Student: The target is a sulfate permease from Bacillaceae, possibly a single domain of it, with this sequence: MKVTSTFDVAVDRRTYFVTGQVFFASVTDLIEAFDLKESAKEVVIDLTHAHVWDDSAVAAIDKIVIKLRENGTVVRLHGLNAPSSHLIDKLAVHKQEGAKLSGH

The starting design is a minibinder of 76 residues: MSPIDYLIEQLEGEPELQRLARMMREVRARLAAGRLTIRLLRRVLREAARFEDDPEYEETIEDVQKYARHYVRKLQ

Backbone model:
Amino acid sequence: MKVTSTFDVAVDRRTYFVTGQVFFASVTDLIEAFDLKESAKEVVIDLTHAHVWDDSAVAAIDKIVIKLRENGTVVRLHGLNAPSSHLIDKLAVHKQEGAKLSGH
Amino acid sequence: MSPIDYLIEQLEGEPELQRLARMMREVRARLAAGRLTIRLLRRVLREAARFEDDPEYEETIEDVQKYARHYVRKLQ
């Protein structure tokens, strides 16, 4: 499992790309890959190439989103409809913000 | 399908990784029986280390290592 990021200075946006298998044994590495103290205007978490296996992985993603939002950052999830990610529909953050996350 | 089932399937797809696949099948069996040991997990880590610098297997080997290290910490 790999996490990379890019930063767009013009819009003050950081995009994280999560790639590979996300499951209970990788959740610590997932959380540590994010700068949860960054106060960017917007963060995008791209899960297009991630496979989310279990509830621990879902909970880790929810925690990252919640922590970033506590800094006043607008957080969006991208790639939630990836065919191999059956547990993404269980994201509490996604269900509360489904219209926003679907590209409203 | 579970994460360990996925890892075993990936390992069994590679002729060079068959020993590691058999060890991971033993991990799965012992975990289900409540008899998983640190000794077996350390054997898994030693075998996996033989492949950790191979770009072809890097992702699968890293995931196997994370799986094994997780249970080593739980059993200590």

How does it sit on the target?

Tutor: It uses its first and fourth helices. At the start of the binder, M1, P3 and Y6 gather around target W53, with P3 also reaching target F23 and Y6 target Q21. Along helix 4, D63, Y67, H70 and Y71 cover target F23, F24 and A25. Binder E58 and K66 form salt bridges with target K2 and D29 respectively, and binder E59 hydrogen-bonds to the backbone of the target's own M1. All structures and outcomes here come from computation, not experiment.

Student: Binder Y67 rests against target F23 and F24. Is Y67R predicted to favour binding or disfavour it?

Tutor: Disfavour it, so the starting sequence remains our working design. The variant cannot be placed on the target with confidence. A tyrosine ring probably suits those two phenylalanines better than a flexible, charged arginine does.

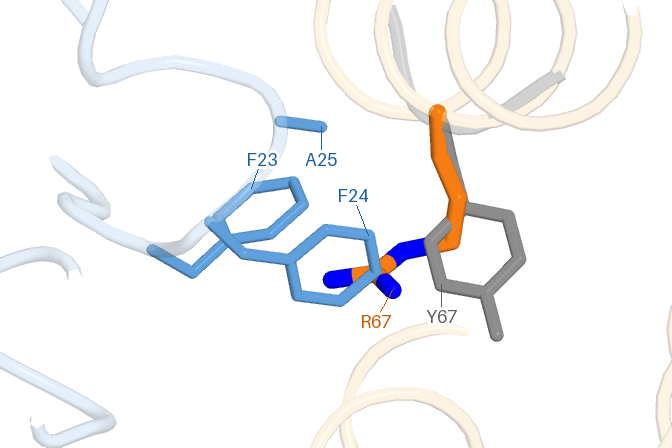
Y67R laid onto the earlier design's pose, with the old side chain in gray, the new one in orange, and target F23, F24 and A25 in blue. Throughout, dashed lines are the polar contacts of just the one model drawn; the description keeps to bonds found in a majority of the models.

Student: E59V replaces the helix 4 glutamate that bonds to the backbone of target M1. Is the predicted effect on affinity positive, negative, or null?

Tutor: Negative, and no reliable pose emerges. Valine's side chain cannot make that hydrogen bond, and its branching near the backbone suits a helix less well. Either could contribute.

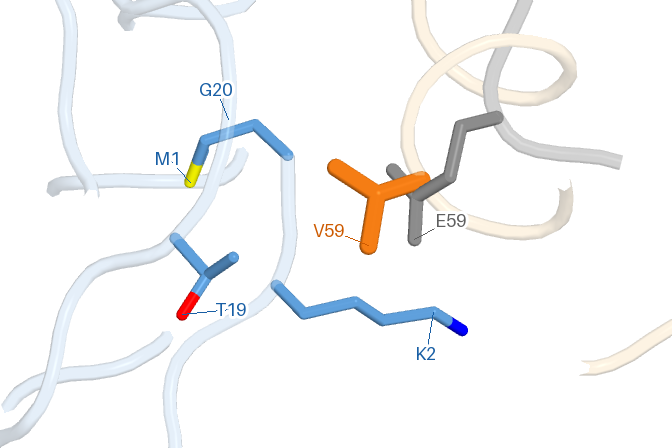
E59V beside target M1, K2, T19 and G20.

Student: The binder's M1, in the loop before helix 1, lies against target W53. What is the modelled binding consequence of M1Q?

Tutor: None. Glutamine only grazes W53, yet the variant fares about as well, which suggests that methionine's packing there adds little.

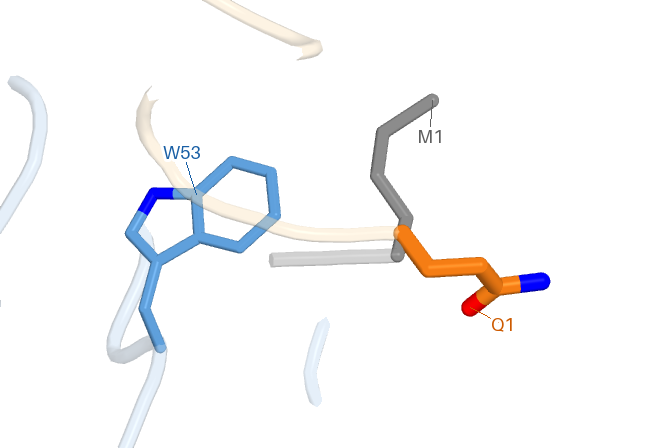
Binder change M1Q beside target W53.

Student: M1T puts a shorter side chain at that same spot by target W53. Should it favour binding or disfavour it?

Tutor: Neither, the prediction suggests. Threonine hardly reaches the tryptophan, another sign that this contact is dispensable. Neither polar replacement is kept.

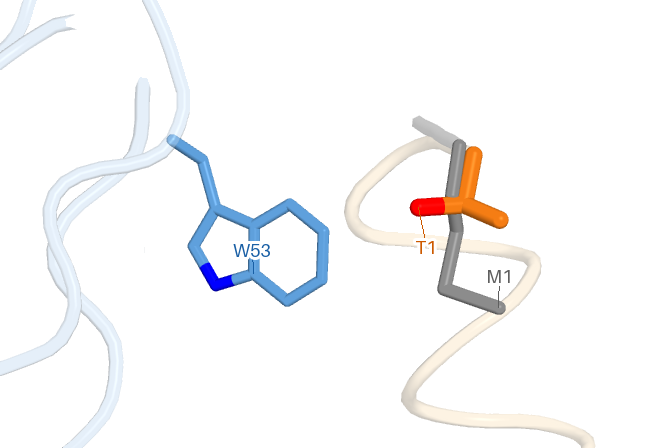
Binder change M1T beside target W53.

Student: Binder K66, in helix 4, touches target A25 and S26 and pairs its charge with target D29. Is the computed effect of K66P on affinity positive, negative, or null?

Tutor: Null. Proline keeps only the A25 contact, while binder E62 gains a hydrogen bond to the backbone of target M1. That may offset the lost salt bridge, or the bridge may be worth little. Proline usually strains a helix, but no net cost shows here. K66 stays.

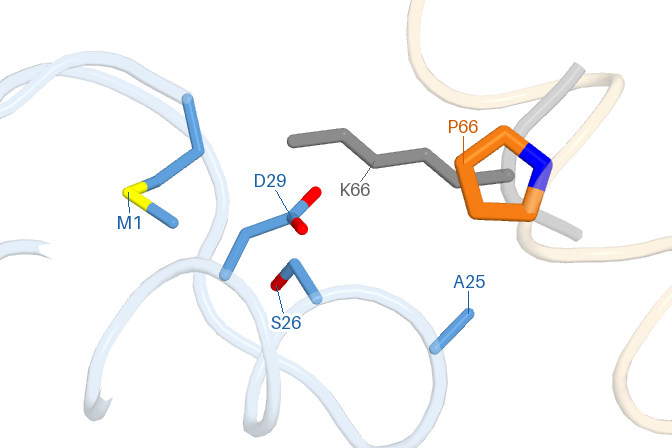
K66P with target M1, A25, S26 and D29.

Student: M1F offers target W53 an aromatic neighbour in place of the binder's methionine. What verdict describes the predicted consequence for binding?

Tutor: Decline. The binder's placement becomes uncertain, so there are no contacts to explain it. Since glutamine and threonine are tolerated, perhaps a rigid, bulky ring is hard to accommodate at this end of the chain.

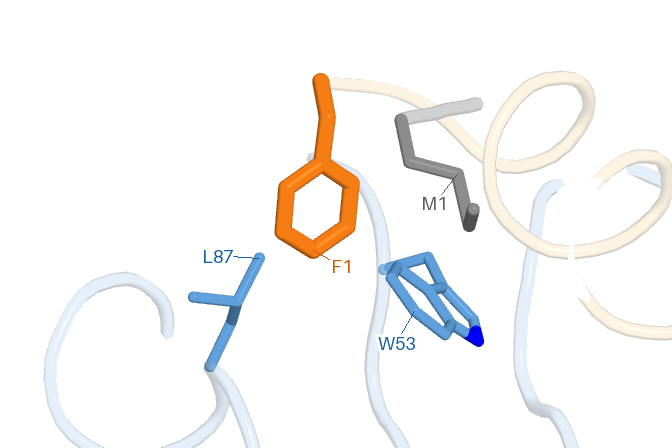
Binder change M1F near target W53 and L87.

Student: Binder D63, in helix 4, sits against target F23. Is D63I expected to favour binding or disfavour it?

Tutor: Disfavour it, leaving no trustworthy arrangement of the pair. A hydrophobic residue looks a natural partner for phenylalanine, but aspartate apparently supplies something that isoleucine lacks.

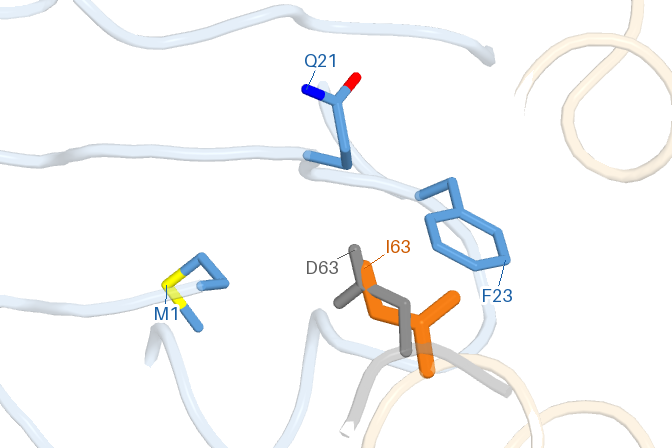
D63I with target M1, Q21 and F23.

Student: In helix 1, binder Y6 hydrogen-bonds to target Q21 and leans on both Q21 and W53. Is the modelled effect of Y6W on affinity positive, negative, or null?

Tutor: Null, so tyrosine stays. Tryptophan loses the hydrogen bond but still covers both residues. Either the packing matters more than the bond, or the larger ring makes up the difference.

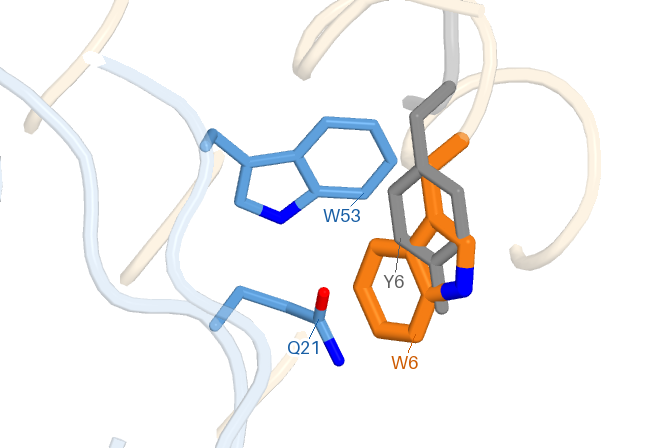
Y6W beside target Q21 and W53.

Student: D63S swaps the binder's aspartate against target F23 for a small polar residue. What is the computed binding consequence?

Tutor: Decline. The variant has no convincing position on the target. Serine and isoleucine differ widely yet both do worse, so polarity alone seems not to be enough.

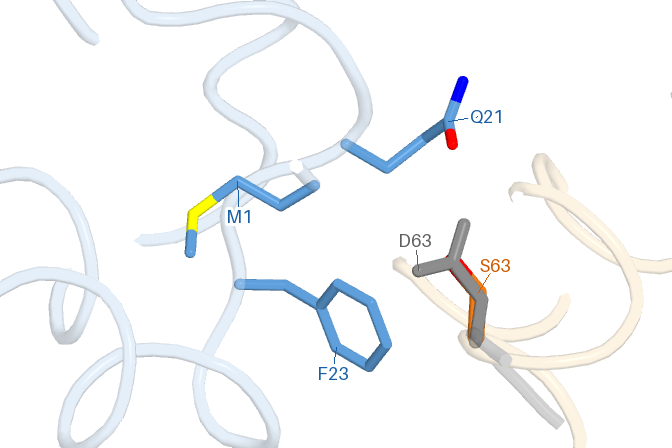
D63S with target M1, Q21 and F23.

Student: D63N keeps the shape of that aspartate beside target F23 but makes it neutral. Is it predicted to favour binding or disfavour it?

Tutor: Disfavour it, and again the pose is uncertain. With so close a substitute, the lost negative charge is a plausible cause, though the contact with F23 does not explain why it would matter.

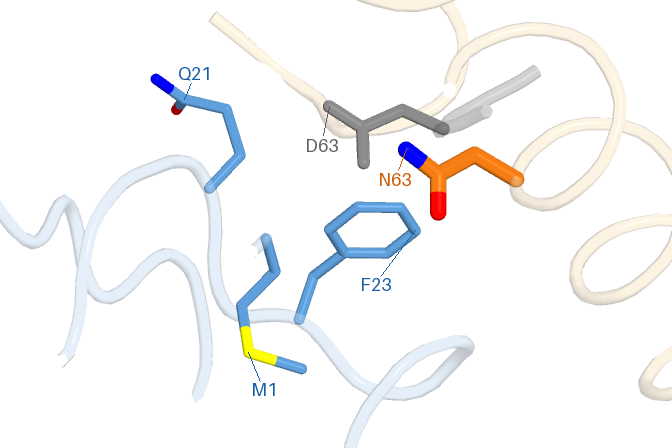
D63N with target M1, Q21 and F23.

Student: Y6V trades the binder's ring by target Q21 and W53 for a small hydrophobic group. Is the expected effect on affinity positive, negative, or null?

Tutor: Negative. The complex is no longer predicted with confidence. Valine is probably too short to span the surface that tyrosine and tryptophan both cover, so hydrophobicity alone seems insufficient.

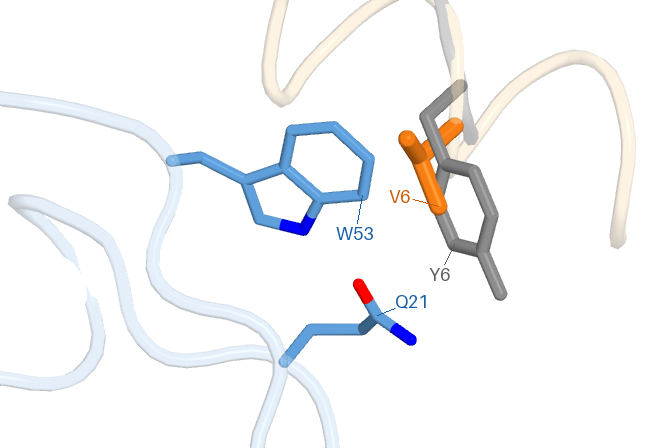
Y6V beside target Q21 and W53.

Student: Binder Y71, late in helix 4, contacts target F24. The predicted binding consequence of Y71H?

Tutor: None. The smaller histidine only brushes F24, so close packing from this position appears optional. The change is not carried forward.

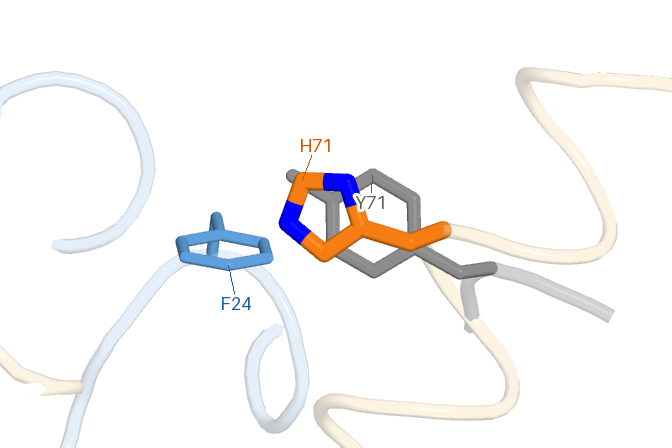
Y71H beside target F24.

Student: Y67E puts an acid where the binder's tyrosine meets target F23 and F24. Does the prediction have it favouring binding or disfavouring it?

Tutor: Disfavouring it, with no dependable pose. Both charges now do worse at this position, which points to the loss of an aromatic ring against a nonpolar patch as the shared cause.

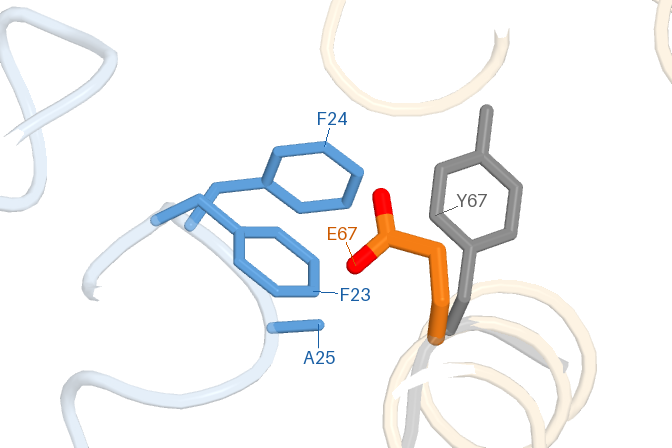
Y67E laid onto the earlier design's pose, with target F23, F24 and A25.

Student: Binder E62, in helix 4, only skims target M1 and K2. Is the computed effect of E62M on affinity positive, negative, or null?

Tutor: Null. The new methionine makes just a glancing contact with target M1. Binder D63 gains a hydrogen bond to that residue's backbone, without evident benefit.

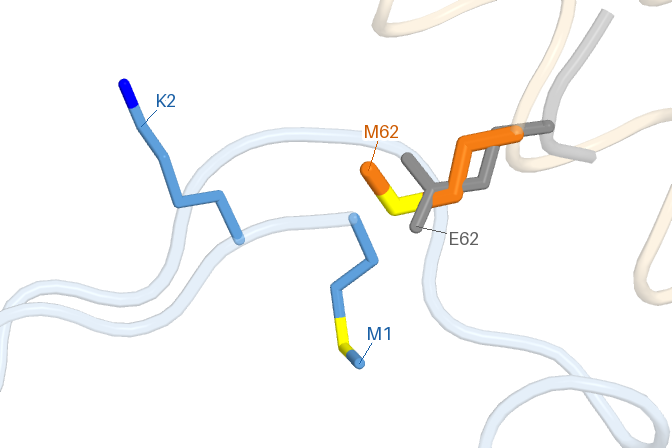
E62M near target M1 and K2.

Student: E62Q keeps the shape of that glutamate near target M1 and K2 but removes its charge. What is your word for the predicted binding consequence?

Tutor: None. Glutamine has no lasting contact with the target, and binder D63 again bonds to the backbone of target M1. Position 62 looks peripheral. The working design is still the starting sequence.

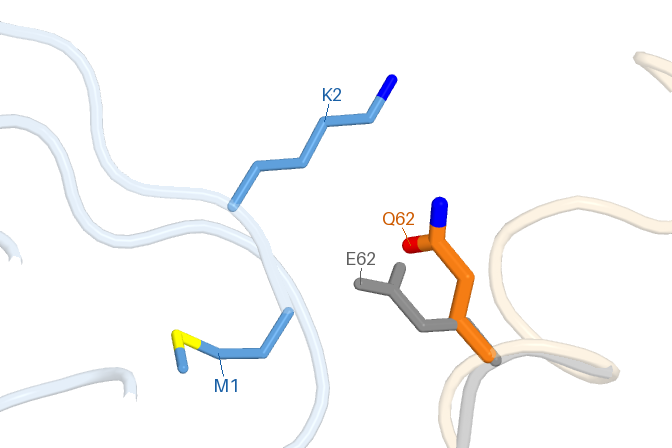
E62Q near target M1 and K2.

Student: Binder P3, early in helix 1, touches target F23 and W53. Is P3M expected to favour binding or disfavour it?

Tutor: Favour it, and by a wide margin, so P3M enters the working design. Methionine keeps both aromatic contacts and also reaches target Q21. Its long, flexible side chain probably fills the space among these residues better than proline's compact ring.

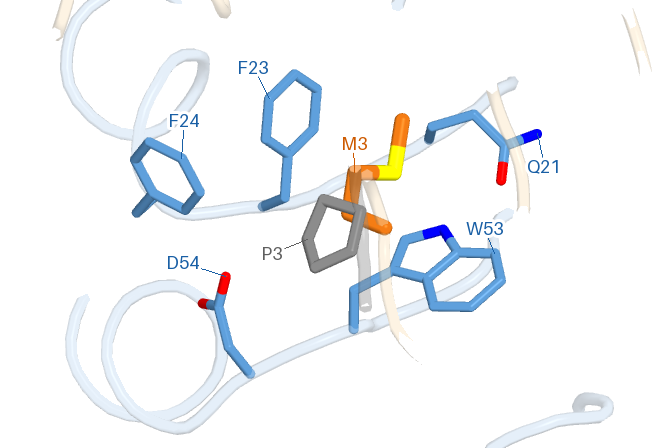
P3M with target Q21, F23, F24, W53 and D54.

Student: On that background, H70W changes the helix 4 histidine lying against target F24 and A25. Is the modelled effect on affinity positive, negative, or null?

Tutor: Positive. Tryptophan touches the same two residues, so the gain plausibly comes from laying a broader, less polar ring over that nonpolar surface. The working design becomes P3M/H70W.

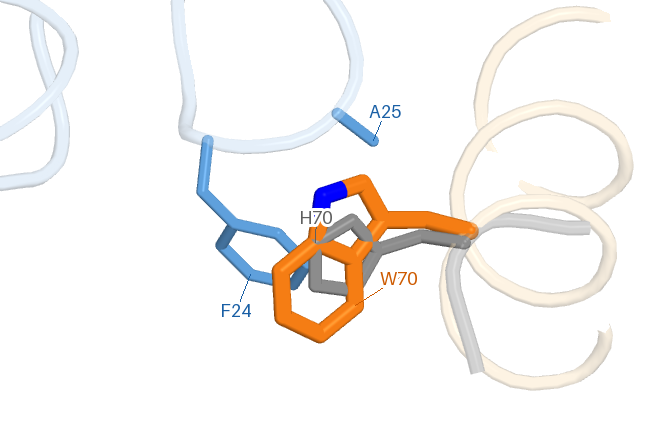
H70W beside target F24 and A25.

Student: In this working design, binder D63 contacts target Q21 as well as F23. What is the predicted binding consequence of D63H?

Tutor: Decline, and a large one, so aspartate stays. Histidine keeps both contacts and adds a hydrogen bond to the backbone of target M1, so the contacts do not explain the drop. Every replacement tried here removes the negative charge, which may be the common cause.

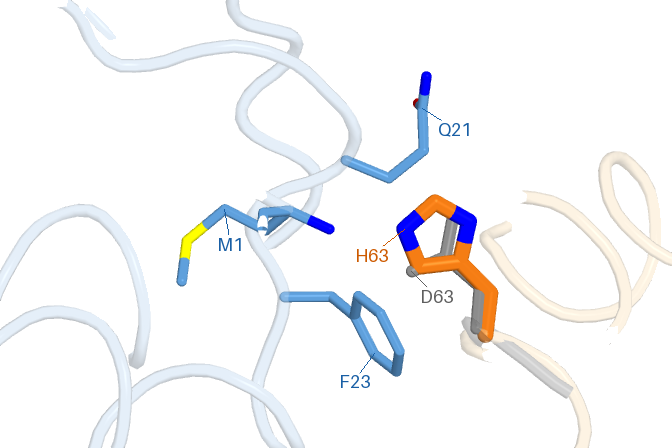
D63H with target M1, Q21 and F23.

Student: Binder M3 now lies among target Q21, F23 and W53. Is M3F predicted to favour binding or disfavour it?

Tutor: Disfavour it, compared with the working design. Phenylalanine meets the same residues, but its rigid ring presumably adapts to the space less well than methionine does.

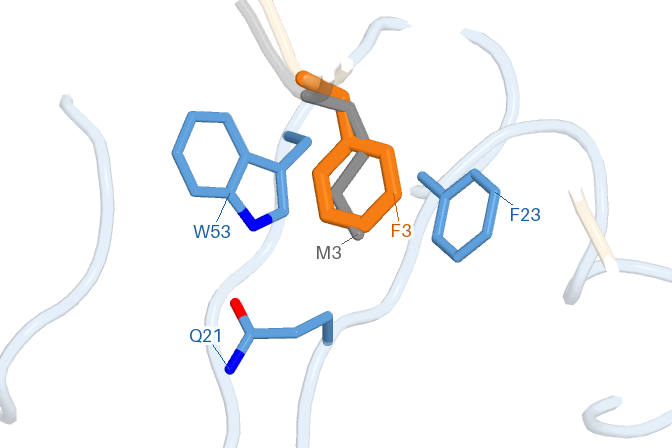
M3F with target Q21, F23 and W53.

Student: Which design comes out best overall?

Tutor: P3M/H70W, which has a confidently modelled interface and is predicted to bind far better than the start. Its sequence is: MSMIDYLIEQLEGEPELQRLARMMREVRARLAAGRLTIRLLRRVLREAARFEDDPEYEETIEDVQKYARWYVRKLQ

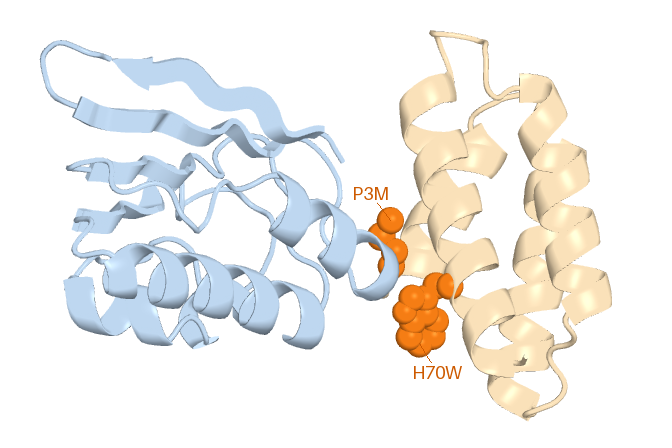
The whole final complex, with the target in pale blue, the binder in pale orange, and the side chains changed by P3M/H70W as orange spheres.

Student: What does this target want from a binder?

Tutor: The predictions favour well-fitted cover for target F23, F24 and W53, along with neighbouring Q21 and A25. On the binder's helix 1, that means a flexible methionine at position 3 and a large aromatic residue at 6. On helix 4, it means tyrosine at 67 and tryptophan at 70, with the acids E59 and D63 retained, although the role of D63 is unexplained. Binder positions 62, 66 and 71 tolerate the changes tried, and position 1 accepts glutamine or threonine, all without gain.

The predictions argue against a charge at binder position 67, valine at 6 or 59, replacing D63, and phenylalanine at 1 or 3. Even on this aromatic target, an added ring seems to help only where its shape fits.